# A minibinder interface on transducin beta-like protein 2

The target is transducin beta-like protein 2, possibly a single domain of it: SPRFVASCGFTTDVKVWEVCFGKGGEFKEVVRAFDLKGHSAGVHAFAFSNDSHKMVTVSKDGTWKLWNTNVEYKKQQDPYLLKTVPCSSSEGTLAALSPDGRVVAISDGCNVAMFNATTGQLEEELHGVHSEEINDLRFDVTGRFLACSGDKAIRVFHNAPGYRAAIRDMQDMLKKAQNEAMKQRLQQQISEAQRALDTVLAAPNE

The starting design is a 73-residue minibinder: EPEVRYADSKNRPLVLEIDFAGFDPTLDVEGDAIVIEAFNDDGEREEFEIKVEDLESGKVKHLEPLAELEDRR

Here is the predicted structure of the unmutated complex.
Amino acid sequence: SPRFVASCGFTTDVKVWEVCFGKGGEFKEVVRAFDLKGHSAGVHAFAFSNDSHKMVTVSKDGTWKLWNTNVEYKKQQDPYLLKTVPCSSSEGTLAALSPDGRVVAISDGCNVAMFNATTGQLEEELHGVHSEEINDLRFDVTGRFLACSGDKAIRVFHNAPGYRAAIRDMQDMLKKAQNEAMKQRLQQQISEAQRALDTVLAAPNE
Amino acid sequence: EPEVRYADSKNRPLVLEIDFAGFDPTLDVEGDAIVIEAFNDDGEREEFEIKVEDLESGKVKHLEPLAELEDRR
């Protein structure tokens, strides 16, 4: 997968560059990949999915946008907009995108709002995560956890919206499945994911 | 030293919290770990890691600086 880096500033566009490596893993070059055009005010936060196929941007225009960046930019294929969602936005707003691109987390002061990236629906709002403004926000590599920093503390949360989003995707696949073996596999996977979600939300035995 | 506390059942989806002295820590993700950078009371940079498998199994109990973990055999 490509390794993208981005910059934003006074303009409404986000400039995206690719960091290129040779076969031995050595740095080779940085080349301009594409621009993200569509926000009507400055962009102050962004994040990529693990495979760099999706990117979220947050702007003073009061929205976050999700983009498909899995494009052949060297063949002049442009990235394209997938979703625009209203959100609280300020220069201190942080954004994170789960590794699989299913969940967008947006900070709002001491709180975190977590959205389904595909539907744009607000799935969960974590209140009072820190007693002061959140200053860092990251998903782990598996996407099962979200870590937040602020008020001299780290707090780690289950990514419950991620489980729900994955279940929803599998349910959509089930509706389209035409093979009985595939339907049974999907039903089993949905059941397993639901049990996992129930476990992370359940009270411990004591 | 950083103090690790696990959430009780009423604070779901919270898993745990870790308090630091001094300044707010920063976060990074490296491989199968969350990496935490903090500064101690002497102003020296320290790095800690939380392996995701330990987070999943509830085995994160104390944080030791990454340099000390790498020296251990």

The site is largely a sheet surface. The binder's first strand and adjoining loops pair with the target backbone from K152 to H158. Its second strand crosses target D136 to V141, its helix lies over target R144 and F145, and its N-terminal loop meets the target's C-terminal end.

All structures and binding effects described here are computed, and none is measured. Each step mutates the best binder so far, called the reference, and is compared with it.

## The first strand and its surroundings

Step 1 is I18L/L55Y. Binder I18 pairs with the backbone of target I154, while L55 rests on target F145 and V156. In this binder, the mutations are predicted to reduce binding greatly. No reliable pose emerges, so crowding by the larger tyrosine is only a possibility.

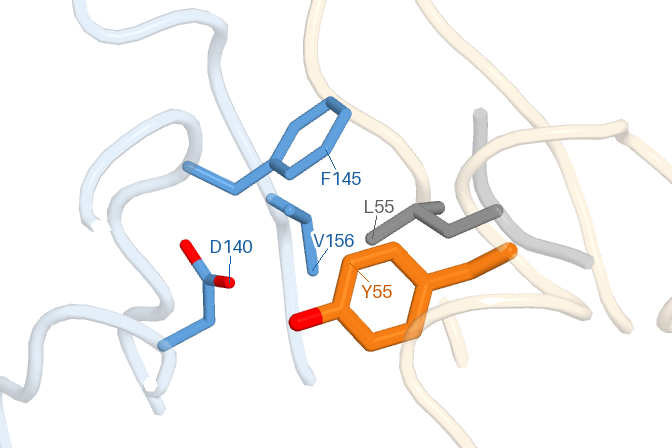
L55Y near target D140, F145 and V156, with the old side chain gray, the new one orange and target residues blue. Each close-up shows one of several predicted models, with close polar atoms joined by dashes; a bond that most other predictions lack is treated as absent in the text.

Step 2 is S9P/A21P. Binder S9 touches target A203 and P204, and A21 has no lasting contact. With these mutations, the binder is expected to bind more strongly, and it becomes the reference. P9 touches only target P204, P21 stays free, and binder R12 gains a hydrogen bond to the target A202 backbone. Either proline may help by stiffening its loop.

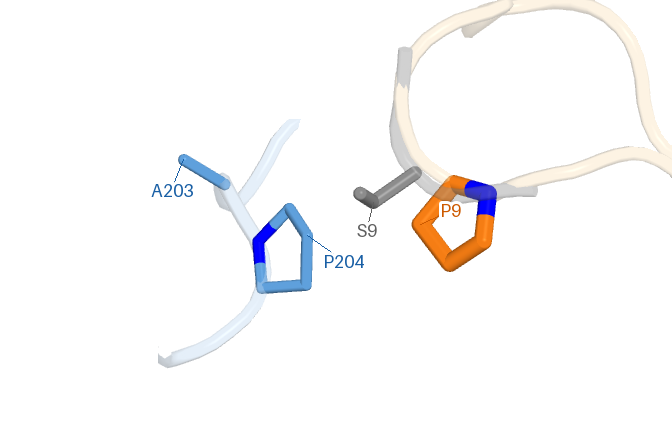
S9P beside target A203 and P204.

Step 3 is L16F/F23L. Binder L16 pairs with and lies against target V156, while F23 grazes target K152. Here the binder ends up binding worse in the model. Both positions keep their contacts, but binder L55 leaves target V156 and V52 reaches target T142. The bulkier F16 may nudge the helix aside.

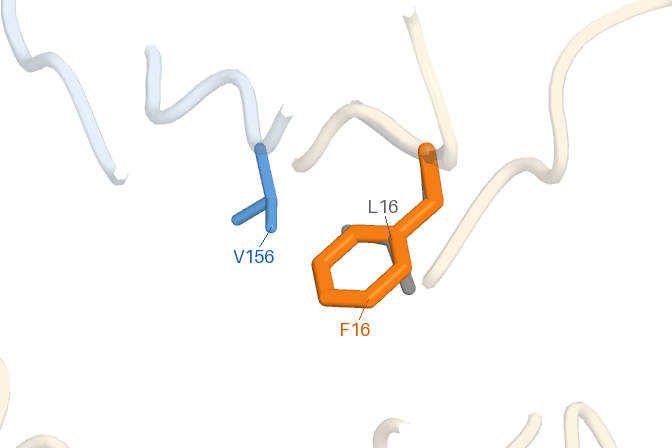
L16F beside target V156.

## The second strand and its approach

Step 4 is D19E/L27F. Binder D19 skims target K152 and A153. L27 hydrogen-bonds through its backbone to target D136 and fills a patch formed by that residue, R138, A147, C148, S149 and I154. The pair leaves predicted binding essentially unaltered, and the reference stands. E19 remains peripheral, while F27 adds target L137 but loses the hydrogen bond, so the patch seems to accept a ring without rewarding it.

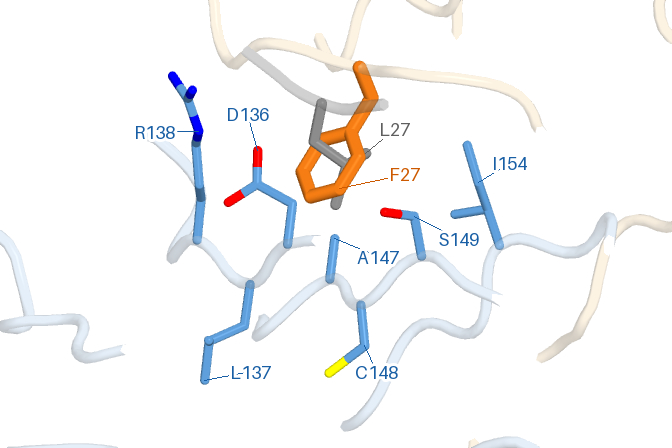
L27F among target D136, L137, R138, A147, C148, S149 and I154.

Step 5 is E17L/P25H. Binder E17 forms a salt bridge with target R155. P25 lies on target K152, A153 and I154, its backbone bonded to target S149. So mutated, the binder is expected to bind far less strongly. L17 touches the arginine without pairing with its charge, and H25 trades the S149 bond for one to the target A153 backbone. The lost charge, the lost loop rigidity, or both could be responsible.

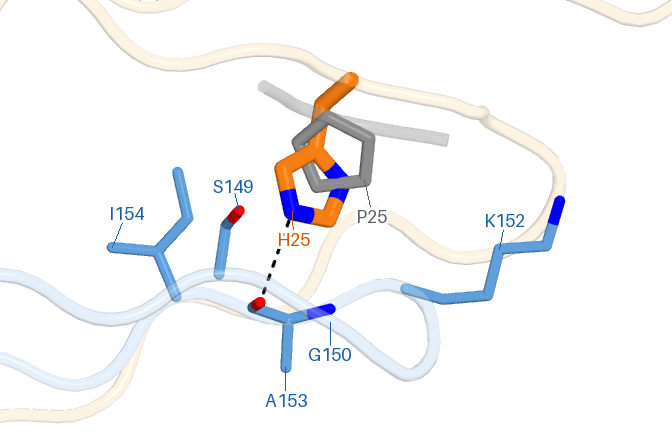
P25H near target S149, G150, K152, A153 and I154.

Step 6 is P9V/D28P. Binder P9 touches target P204, and D28 forms a salt bridge with target R138. This variant is predicted to bind far worse and has no dependable pose. Proline removes both the charge and a backbone NH from the strand, a plausible cause, though P9V may contribute.

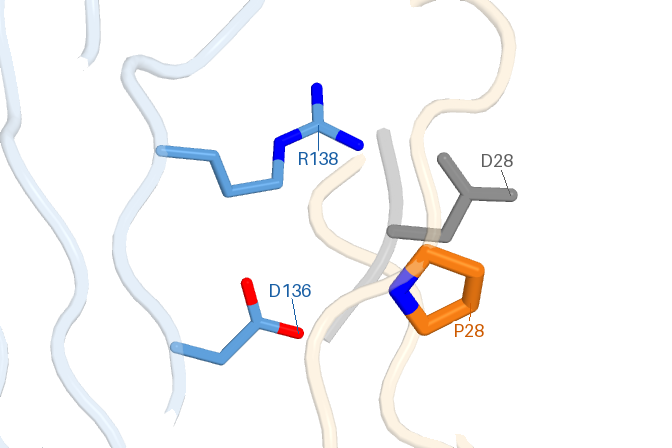
D28P near target D136 and R138.

## Along the paired backbone

Step 7 is V15L/F23P. Binder V15 pairs with target V156 and contacts F145 and V156 through H158, whereas F23 only brushes target K152. In this binder, the mutations boost predicted binding, giving a new reference. L15 retains the pairing and lies on target F145 and H158. P23 hardly touches the target, but neighbouring D24 gains a backbone bond to target D151, suggesting a better-shaped loop. Binder R12 also shifts a hydrogen bond from target L201 to V200. Neither mutation can be credited alone.

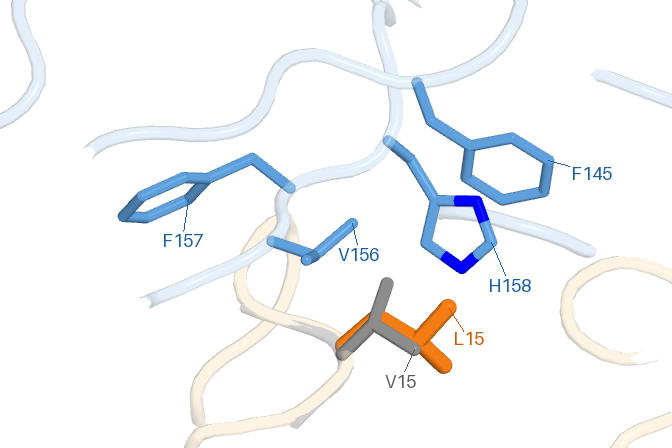
V15L beside target F145, V156, F157 and H158.

Step 8 is E17A/E56N. Binder E17 and E56 form salt bridges with target R155 and R144, respectively. After these mutations, the binder is expected to bind about as strongly, and the reference is kept. Both bridges vanish, but binder D19 takes over at target R155, perhaps compensating. The E17 bridge thus appears dispensable here, which casts some suspicion on P25H in step 5.

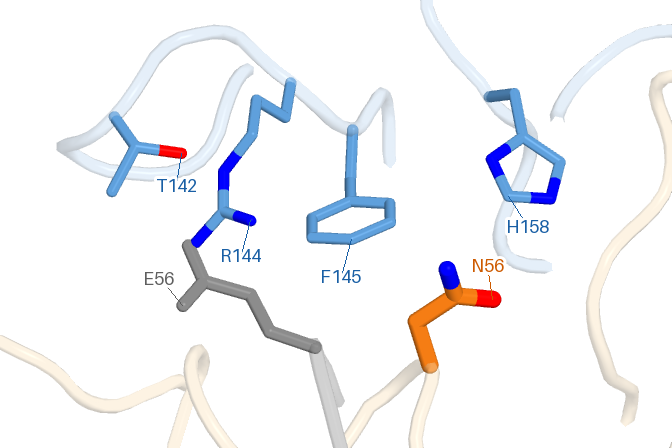
E56N near target T142, R144, F145 and H158.

Step 9 is L14P/P25V. Binder L14 lies against target R155 and F157, and P25 sits on target K152 through I154. The modelled binder ends up binding worse. V25 keeps the backbone bond to target S149 and adds one to N135. P14 retains its contacts, but adjacent P13 loses its backbone bond to target H158, and R12 swings from target V200 toward E124. Proline may distort the entry to the strand.

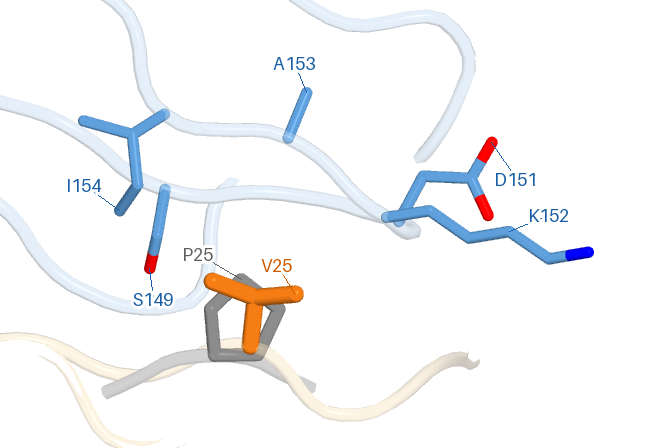
P25V near target S149, D151, K152, A153 and I154.

Step 10 is I18V/D19E. Binder I18 pairs with target I154, and D19 lightly touches target K152 and A153. These mutations make no clear difference to predicted binding and are not retained. V18 preserves the pairing, while E19 just reaches target R155. A backbone contact probably tolerates this similarly branched side chain.

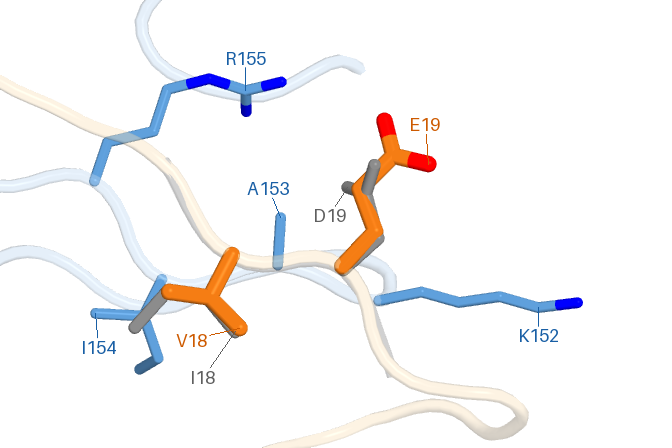
I18V/D19E beside target K152, A153, I154 and R155.

Step 11 is L14P/V29I. Binder L14 contacts target R155 and F157, and V29 contacts target D140 and V141. With this pair, the binder is expected to bind less strongly. I29 extends to target R138 and F139, but binder L27 loses its bond to target D136. As in step 9, P13 lets go of the target H158 backbone and R12 moves. The repetition implicates L14P without isolating it.

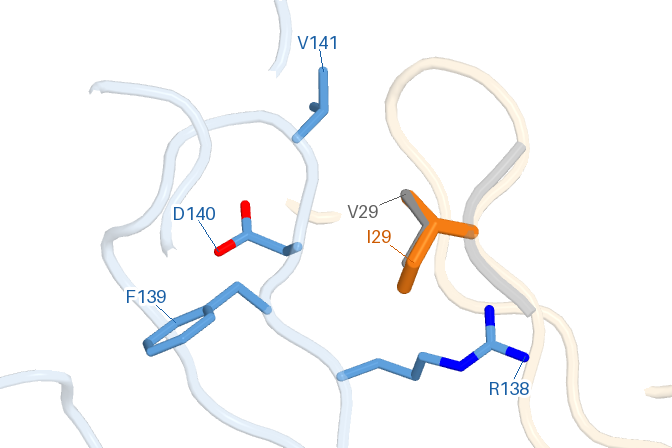
V29I beside target R138, F139, D140 and V141.

## The helix and the margins

Step 12 is N11H/E56D. Binder N11 has no persistent contact, while E56 bridges to target R144 and touches F145. The variant is predicted to bind about as well, leaving the reference unchanged. H11 stays free and D56 keeps both interactions, so a shorter acid apparently suffices.

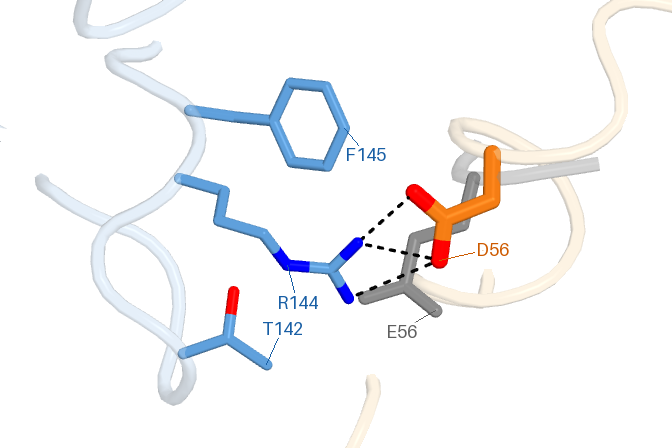
E56D near target T142, R144 and F145.

Step 13 is R12K/L55I. Binder R12 hydrogen-bonds to the backbone of target T199 and V200, and L55 covers target F145 and V156. In this binder, the pair does not noticeably alter predicted binding and is set aside. K12 bonds to the target L201 backbone instead, and I55 touches only target F145. Each seems to preserve enough of the original chemistry.

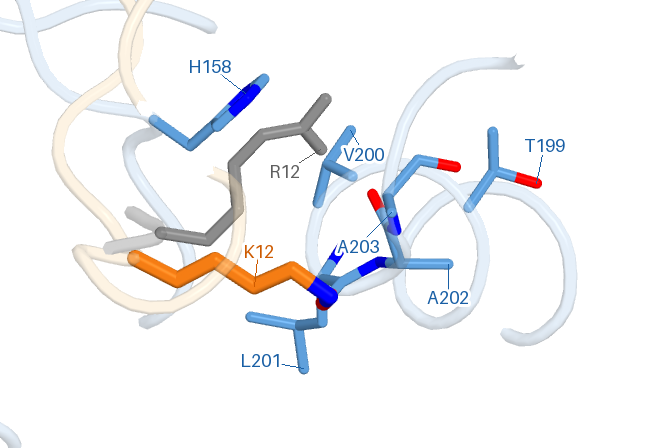
R12K near target H158 and T199 through A203.

Step 14 is G31E/L55Q. Binder G31 grazes target V141, and L55 rests on target F145 and V156. Mutated this way, the binder is expected to bind less strongly. E31 remains marginal, Q55 makes no stable contact, and binder P25 and L27 lose their backbone bonds. Polar glutamine probably suits this hydrophobic patch poorly, although losing the flexible glycine could also matter.

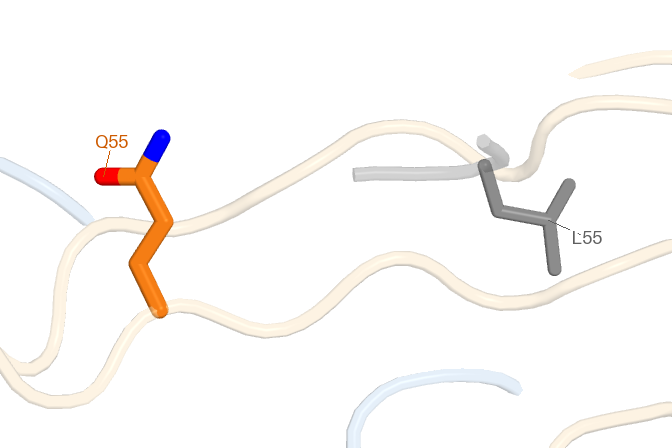
L55Q, with the old binder laid onto the new pose and no target residue close enough to draw.

Step 15 is E3I/A7G, at two binder loop positions without sustained target contact. The resulting binder binds worse in the model. Neither new residue engages the target, and the contacts offer no explanation.

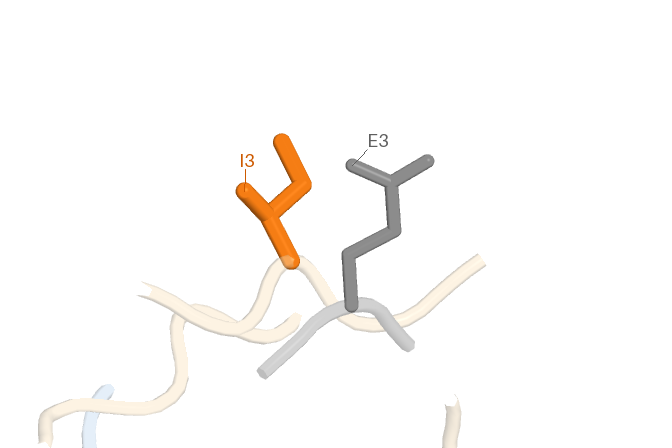
E3I, with no target residue close enough to draw.

Step 16 is L27V/E56D. Binder L27 fills the patch around target A147, and E56 bridges to target R144. The mutations leave predicted binding about the same and are not adopted. D56 keeps the bridge. V27 holds its backbone bond to target D136 but contacts only that residue and A147, suggesting that the patch need not be filled.

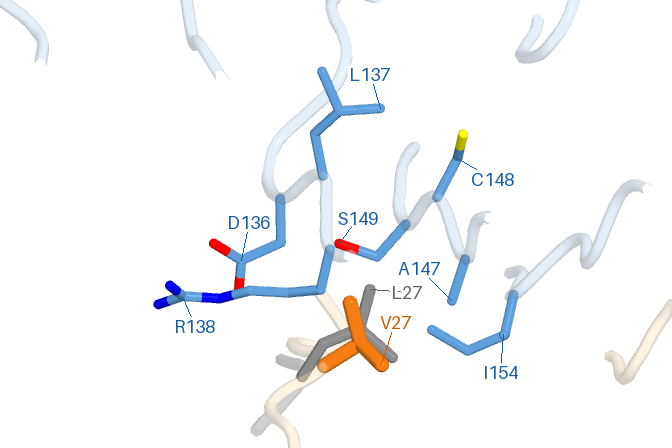
L27V among target D136, L137, R138, A147, C148, S149 and I154.

## What the site asks of a binder

The best design is the reference from step 7, carrying S9P/V15L/A21P/F23P: EPEVRYADPKNRPLLLEIDFPGPDPTLDVEGDAIVIEAFNDDGEREEFEIKVEDLESGKVKHLEPLAELEDRR

It has a confidently modelled interface and is predicted to bind far better than the starting design.

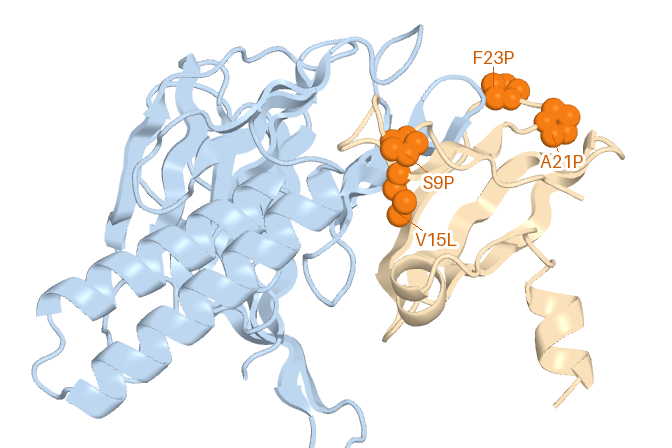
The final complex, with the target pale blue, the binder pale orange and side chains that differ from the start as orange spheres.

The predictions favor intact backbone pairing from binder positions 13, 15, 16, 18 and 20 to target H158, V156, I154 and K152. They favor aliphatic side chains at binder 15 and 55 against target F145, and a hydrophobic residue of flexible size at 27 over target A147. Arginine or lysine serves at binder 12, beside the target's C-terminal helix. Acids at binder 17, 28 and 56 complement target R155, R138 and R144, although those at 17 and 56 appear replaceable.

The favored loops carry proline at binder 9, 21, 23 and 25. The predictions argue against proline at 14 or 28, phenylalanine at 16, histidine at 25, and tyrosine or glutamine at 55. Each was tested only alongside another mutation, so these cautions remain inferences.